Designing a minibinder against a MANF homolog

A tryptophan at the end of a helix, flanked by a short loop and several lysines, was the most distinctive residue of this site. It belonged to the target, a protostome homolog of mesencephalic astrocyte-derived neurotrophic factor (MANF).

Target sequence: MRLILVTFFLCFTYTFGAKVNDETCEVCVKFVRRFENSLEDAAKGNMDKISDAFKKFCLTAKGKDERFCYYVGGLKTSATYIVNELAKPVSWGMPAEKVCEKLKAKDSQICDLKYEKSVDFSTVKFDKLKVKELKKILENWGEVCRGCTEKSEFIRLVKELLPKYEPEAAKKRKDEL

Starting minibinder, 68 residues: NSAMDAILDALVREAYPYMSEKQKSKLRNLQRQIRNAKKDAEEGDEDAKEFLAYLRRQLEAFLREVLQ

Here is the predicted structure of the unmutated complex.
């Protein structure tokens, strides 16, 4: 009997579910929090006004935010319409984390959405970045790799320019540069 | 339930004179959320009932903190 209780107890501790937060459900939690903060007081407590406001809020959503809107039914092109599963708990003032927990229960894809990682220039391994990502780094600095055709050329230019645009990161990486 | 609501009403009356304007704004917001959740809880929404219970606990904790 005690061995059975110990085995059961260990199994129980290994089965606790993942917490829904900014790390485990990043896009949903951040988007819903922004939406809740955008709501006018007149809409609060009215599920229909919140649903309409959400669809309007989705009109300007881009990238992963647009994908989230698609999953919930905030776009005209959406295939699934669970906007009321968002609007109802929002009308009660439920925090974004808990709203997203309920949405995950309806569609597990919702918490699979992640924003593209921002580059941590102090630790990034440039050889693990794609050429498209290296080009975006240069574009954000207002730079162009003229005549570049190989990934190594993009990497070399980013490393050369790093001290100019990211001086603290370059300082931490001086042995590499 | 009516027993918890009576406790909360008494705590609001006791705490209100000590509240800052920021705390009065938080009180109004919590009370609005409780009214909204209570409406759906009375209609049988189980998620609303669970959240209403949470909101009542949050209001009580807030009021007791003001009174410390």
């Amino acid at each position: 009997m005690r061995l059975i209780l110990v085995t059961f107890f260990l199994c129980f501790t290994y089965t606790f579910g993942a917490k829904v937060n900014d790390e485990t459900c990043e896009v949903c939690v951040k988007f819903v929090r922004r939406f809740e903060n955008s709501l006018e007081d007149a809409a609060k407590g009215n599920m229909d006004k919140i649903s309409d406001a959400f669809k309007k809020f989705c009109l300007t959503a881009k990238g992963k935010d647009e994908r989230f809107c698609y999953y919930v039914g905030g776009l005209k092109t959406s295939a699934t319409y669970i906007v009321n599963e968002l609007a109802k708990p929002v009308s009660w003032g439920m925090p974004a984390e808990k709203v997203c927990e309920k949405l995950k229960a309806k569609d597990s894809q919702i918490c699979d959405l992640k924003y593209e990682k921002s580059v941590d220039f102090s630790t990034v391994k440039f050889d693990k970045l794609k050429v498209k990502e290296l080009k975006k780094i240069l574009e954000n600095w207002g730079e162009v790799c003229r005549g570049c055709t190989e990934k190594s050329e993009f990497i070399r230019l980013v490393k050369e320019l790093l001290p100019k645009y990211e001086p603290e990161a370059a300082k931490k990486r001086k042995d590499e540069l | 339930n009516s027993a918890m609501d009576a406790i909360l009403d008494a705590l609001v009356r006791e705490a209100y004179p000590y509240m800052s304007e920021k705390q009065k704004s938080k009180l109004r917001n919590l009370q609005r959320q409780i009214r909204n959740a209570k409406k759906d809880a009375e209609e049988g929404d189980e998620d609303a009932k669970e959240f209403l219970a949470y909101l009542r606990r949050q209001l009580e904790a807030f009021l007791r903190e003001v009174l410390q």

All structures and binding changes described here were computed, and none was measured at the bench.

In the starting model, that tryptophan, W92, was surrounded by the binder's Q33, A37 and D40 on helix 2, D45 in the following loop, and D47, A48 and F51 on helix 3. Binder D45 and D47 formed salt bridges with target K88 and K102, respectively. Each mutant of the binder was compared with the parent, the best design up to that point.

The first mutant combined A to Q at position 37, D to E at position 40 and A to G at position 48, and was predicted to bind much more weakly. All three original residues had touched target W92, with D40 hydrogen bonded to it. The mutant could not be placed reliably and was dropped. Longer side chains may have crowded the ring, or glycine may have loosened helix 3.

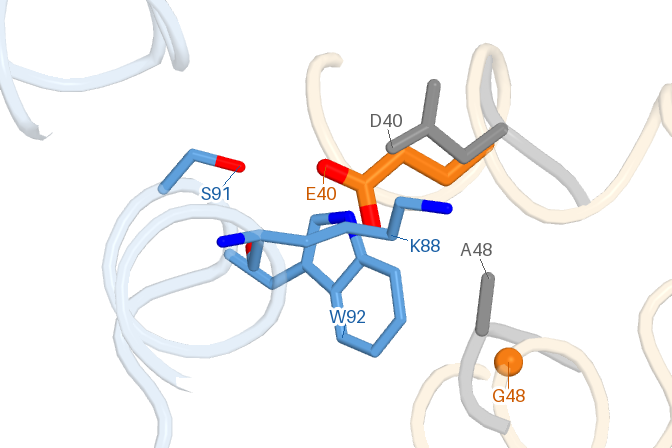
D to E at position 40 and A to G at position 48, laid onto the parent's pose, with old side chains gray, new ones orange and target K88, S91 and W92 blue. Each close-up shows one of several predicted models, with close polar atoms joined by dashes; the text follows the consensus of the predictions, so the two can differ.

D to E at position 47 was predicted to be harmless, though no better. Glutamate kept the contact with target W92 and the salt bridge to K102, but no longer lay against that lysine. Either acid apparently served, and the parent retained aspartate.

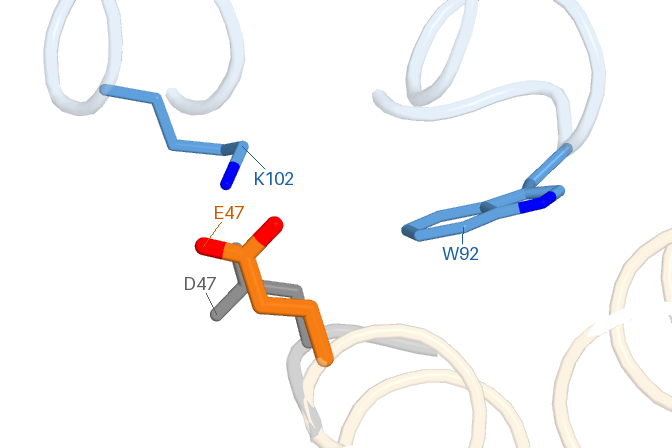
D to E at position 47, with target W92 and K102.

With S to D at position 2, N to V at position 29 and Q to W at position 33, the modelled interface improved greatly. Positions 2 and 29 made no lasting contact before or after. W33 lay against target W92 and G93 as glutamine had, while binder R32 reached target G45 and N36 gained a hydrogen bond to the target's K44 backbone. The broad indole ring plausibly buried more surface, although its effect was not isolated. This mutant became the parent.

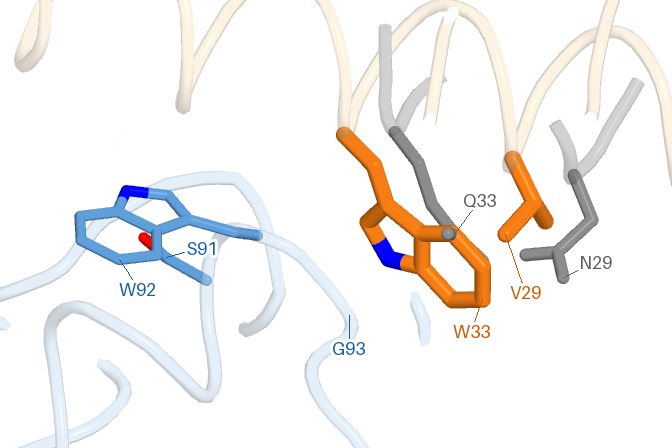
Q to W at position 33 and N to V at position 29, with target S91, W92 and G93.

K to A at position 49 was expected to leave affinity about the same. Neither side chain at this helix 3 position engaged the target, and the mutation was not kept.

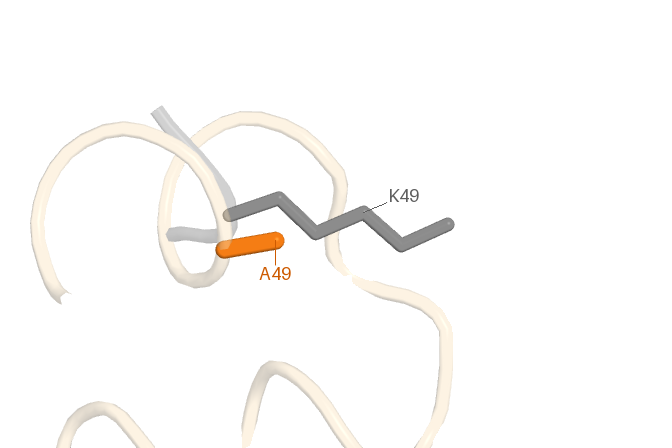
K to A at position 49, with no target residue near enough to draw.

F to L at position 51 was predicted to destabilize the complex severely and was discarded. Phenylalanine had stretched across target W92 and the loop residues G93, M94 and P95, whereas the mutant had no dependable binding arrangement. Leucine is also hydrophobic, but its smaller, branched side chain probably could not cover the surface that a flat ring did.

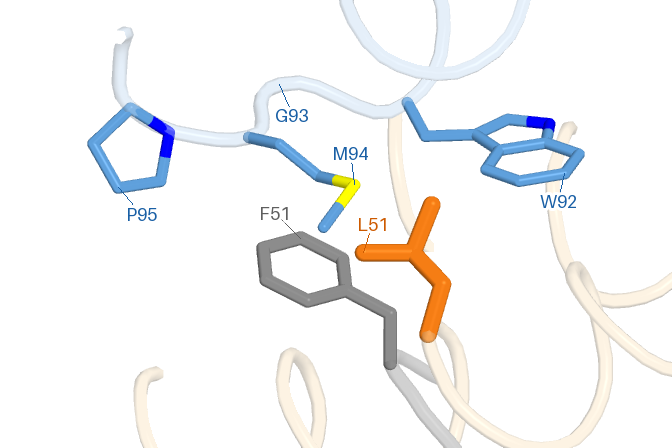
F to L at position 51, with target W92, G93, M94 and P95.

A mutant carrying I to F at position 7, R to Q at position 32, E to A at position 43 and F to L at position 51 was predicted to bind more weakly. L51 touched target W92 and M94 but missed G93 and P95, and Q32 kept target G45 but left K44. Positions 7 and 43 stayed out of the interface. The binder shifted, bringing S25 and V29 to target D41 while losing, among other contacts, the salt bridge from D45 to target K88. The new contacts may explain why the penalty was milder than with leucine alone, but the parent stood.

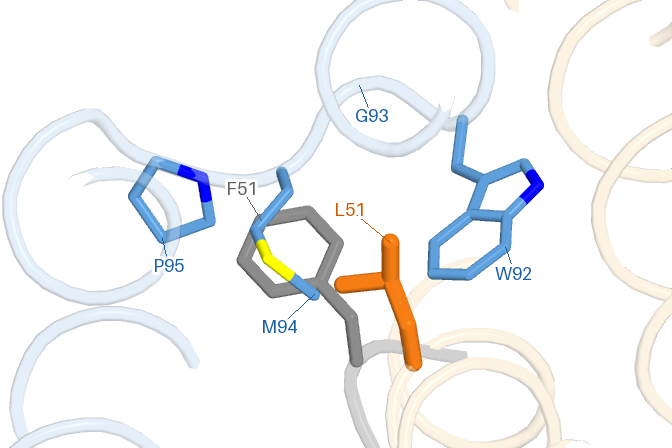
F to L at position 51 in the combined mutant, with target W92, G93, M94 and P95.

Together, A to G at position 10, F to W at position 51, Y to T at position 54 and E to G at position 65 were expected to enhance affinity. Only position 51 contacted the target. Tryptophan covered the same patch as phenylalanine and added a hydrogen bond to the backbone of target W92, which its ring NH made possible. On helix 2, S25 and R32 gained hydrogen bonds to target D41, R32 left target K44, and N36 moved a backbone hydrogen bond from target K44 to G45. W51 was the likeliest contributor, though it was not tested alone, and all four mutations were carried forward.

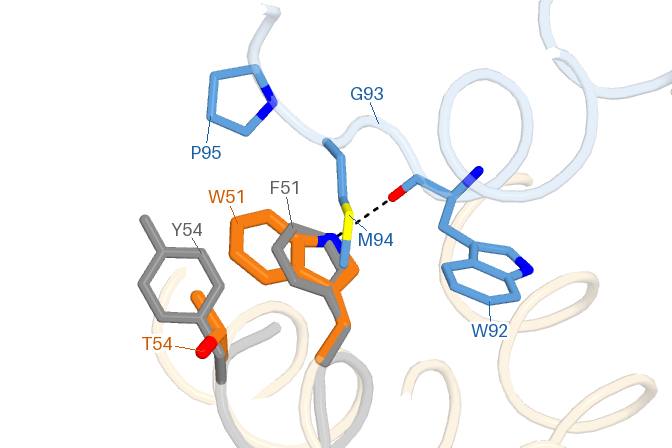
F to W at position 51 and Y to T at position 54, with target W92, G93, M94 and P95.

W to L at position 51 was predicted to be very harmful. Leucine still met target W92 and M94, but lost G93, P95 and the backbone hydrogen bond. The salt bridge from binder D45 to target K88 also disappeared. This again suggested that the target loop suited a broad aromatic ring, and W51 stayed.

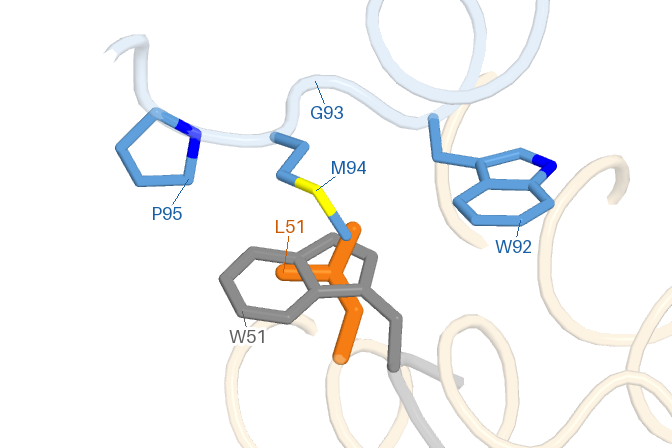
W to L at position 51, with target W92, G93, M94 and P95.

After R to Y at position 32, D to G at position 45 and L to K at position 55, the modelled interface deteriorated sharply. Y32 touched target G45 but lacked arginine's hydrogen bond to the D41 backbone. Glycine in the binder loop gave up both target K88 and W92, and K55 put a charge at the fringe of target W92, which leucine had grazed. Any of these could have contributed, and none was kept.

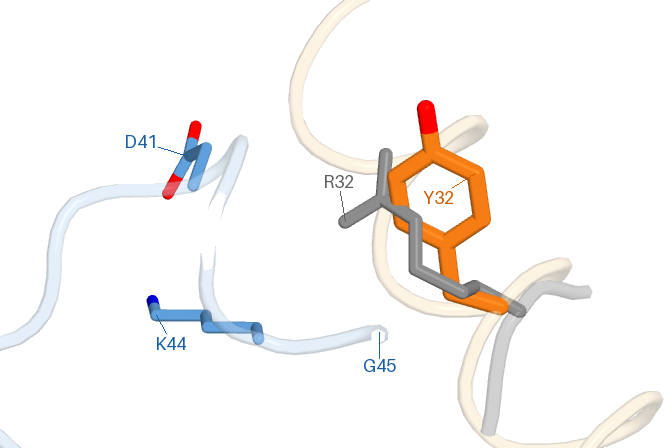
R to Y at position 32, with target D41, K44 and G45.

V to N at position 29, N to S at position 36 and A to M at position 37 were expected to reduce affinity greatly. Position 29, which by now rested on target D41, switched to K44. Serine kept the hydrogen bond to the backbone of target S91 but not the one to G45, probably being too short to span the gap. Methionine still touched target W92, yet its bulk may have displaced neighbors, since binder D45 lost its salt bridge and R32 and D47 lost some packing. The mutant was set aside.

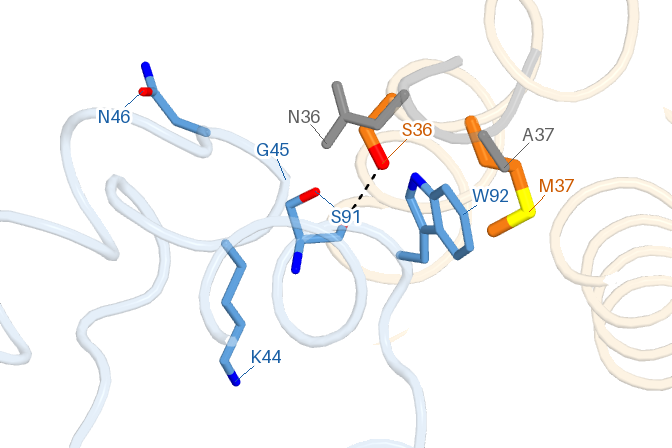
N to S at position 36 and A to M at position 37, with target K44, G45, N46, S91 and W92.

The mutant with W to L at position 33, D to V at position 47 and W to F at position 51 was predicted to bind far more weakly. L33 and F51 lay against the same target residues as the tryptophans had, so the visible losses were mainly polar. F51 could not hydrogen bond to the backbone of target W92, V47 lost target K102 and its salt bridge, and binder S25 let go of target D41. Hydrophobic contact alone seemed a poor substitute, and the parent remained.

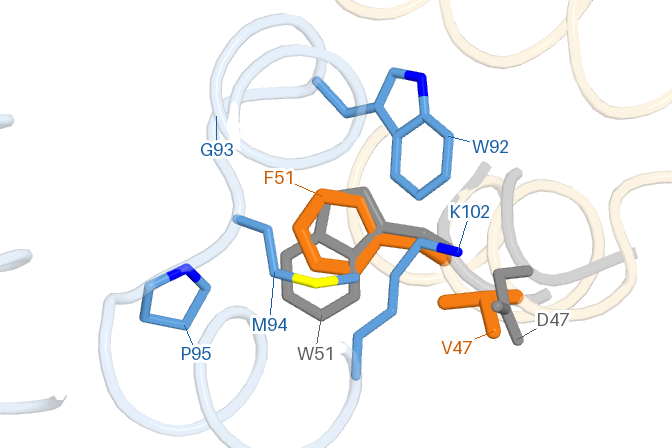
W to F at position 51 and D to V at position 47, with target W92, G93, M94, P95 and K102.

E to A at position 43 was predicted to be harmless. This helix 2 position had no persistent contact with the target in either form, and with nothing gained, glutamate stayed.

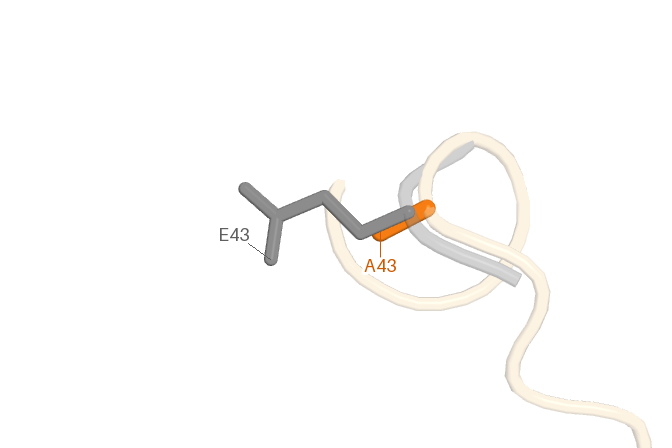
E to A at position 43, with no target residue near enough to draw.

R to S at position 32, D to W at position 40 and D to H at position 47 left predicted binding essentially unchanged. W40 stayed against target K88 and W92, and H47 against W92 and K102, but the aspartates' hydrogen bond and salt bridge were gone. S32 only grazed target G45 and had no bond to D41, while binder W33 gained a hydrogen bond to the target's K44 backbone. That bond and the larger rings may have offset the losses. The mutant was not adopted.

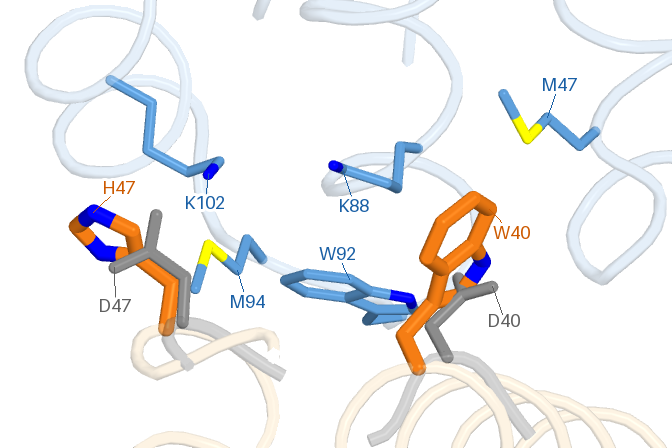
D to H at position 47 and D to W at position 40, with target M47, K88, W92, M94 and K102.

With V to I at position 29, R to V at position 32, A to S at position 37 and D to L at position 45, the modelled interface neither improved nor deteriorated. I29 reached target K44 as well as D41, and the small serine still fitted against W92. L45 touched target K88 without a salt bridge, but binder D40 took over that pairing, a likely compensation. Positions 25 and 32 lost their hydrogen bonds to target D41, while W33 again bonded to the K44 backbone. The parent was retained.

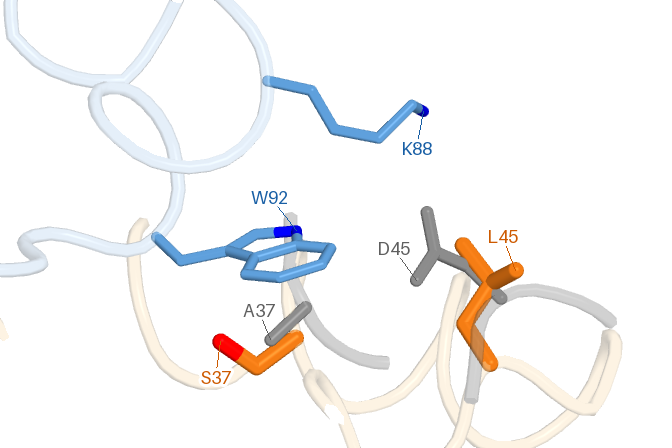
D to L at position 45 and A to S at position 37, with target K88 and W92.

N to F at position 36, D to A at position 40 and W to F at position 51 were predicted to destabilize the complex greatly. Each removed a side chain that had hydrogen bonded to the target, N36 to G45 and S91, and the other two to W92. No trustworthy placement emerged to show which loss mattered most, and the mutant was dropped.

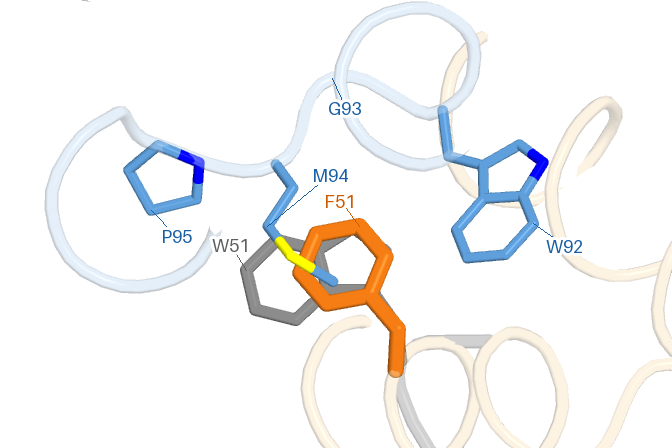
W to F at position 51, with target W92, G93, M94 and P95.

R to Q at position 32, this time alone, was predicted to be helpful. Glutamine stayed against target G45 and gave up the hydrogen bond to the D41 backbone, while binder W33 gained its bond to the target's K44 backbone. Removing a long, positive side chain near that lysine may have let helix 2 settle. Serine and valine had been accompanied by the same W33 bond, but other mutations could have masked any benefit there, as L51 probably had when glutamine first appeared. This mutant became the parent.

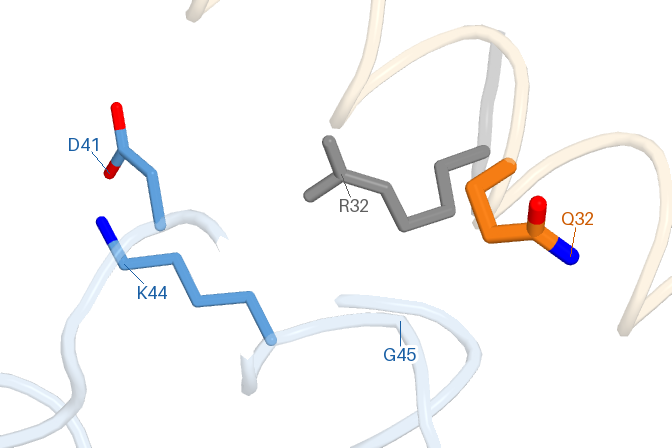
R to Q at position 32, with target D41, K44 and G45.

N to Y at position 36, D to N at position 47 and L to E at position 55 were expected to reduce affinity drastically. The mutant's placement was too uncertain for contacts to be read. Judging from the parent, tyrosine may not have fitted where asparagine linked target G45 and S91, N47 lacked the charge to pair with target K102, and E55 brought an acid near target W92. None was kept.

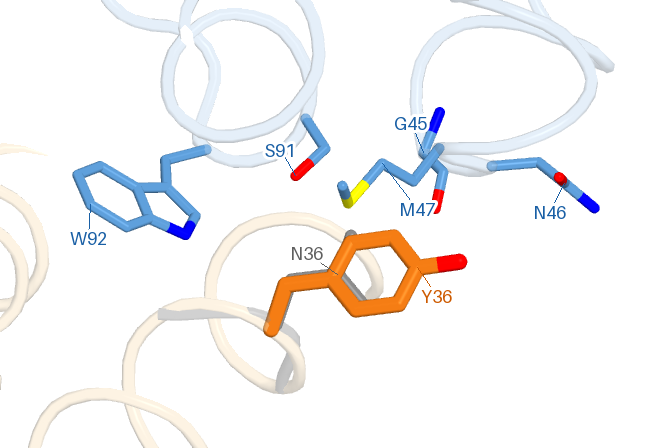
N to Y at position 36, laid onto the parent's pose, with target G45, N46, M47, S91 and W92.

The best design overall was therefore the parent that had acquired Q32, which also carried D2, G10, V29, W33, W51, T54 and G65. Its interface was modelled with confidence, and it was predicted to bind far more tightly than the starting design.

Final sequence: NDAMDAILDGLVREAYPYMSEKQKSKLRVLQQWIRNAKKDAEEGDEDAKEWLATLRRQLEAFLRGVLQ

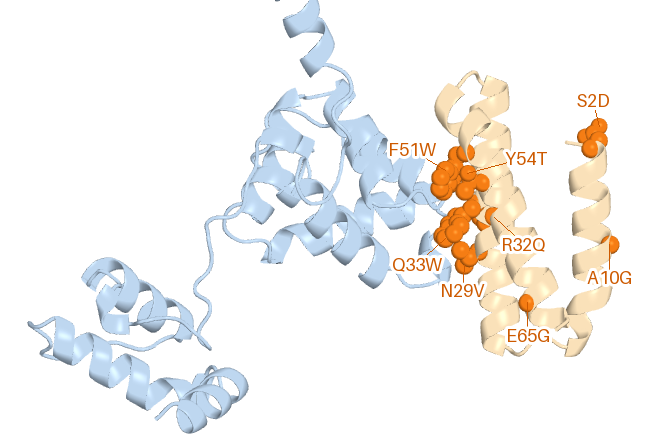
The final complex, with the target pale blue, the binder pale orange and side chains that differ from the start as orange spheres.

Taken together, the predictions favored a binder that enclosed target W92 and hydrogen bonded to the backbone around it. They preferred tryptophan at binder position 51, covering the target loop from G93 to P95 and reaching K98. The best design paired it with W33, which lay across target K44, S91, W92 and G93. It kept small residues at positions 37 and 48 beside the target's ring, asparagine at 36 to link the target's G45 and S91 backbones, and glutamine in place of arginine at 32. Aspartates at binder positions 40, 45 and 47 suited the rim formed by target K88 and K102, although each could be replaced in some combination that preserved contact with the neighboring lysine.

The clearest thing to avoid was leucine at position 51. On the less direct evidence of combined mutations, the predictions also disfavored replacing N36, placing long side chains at 37, introducing glycine at 45 or 48, and putting a charge at 55.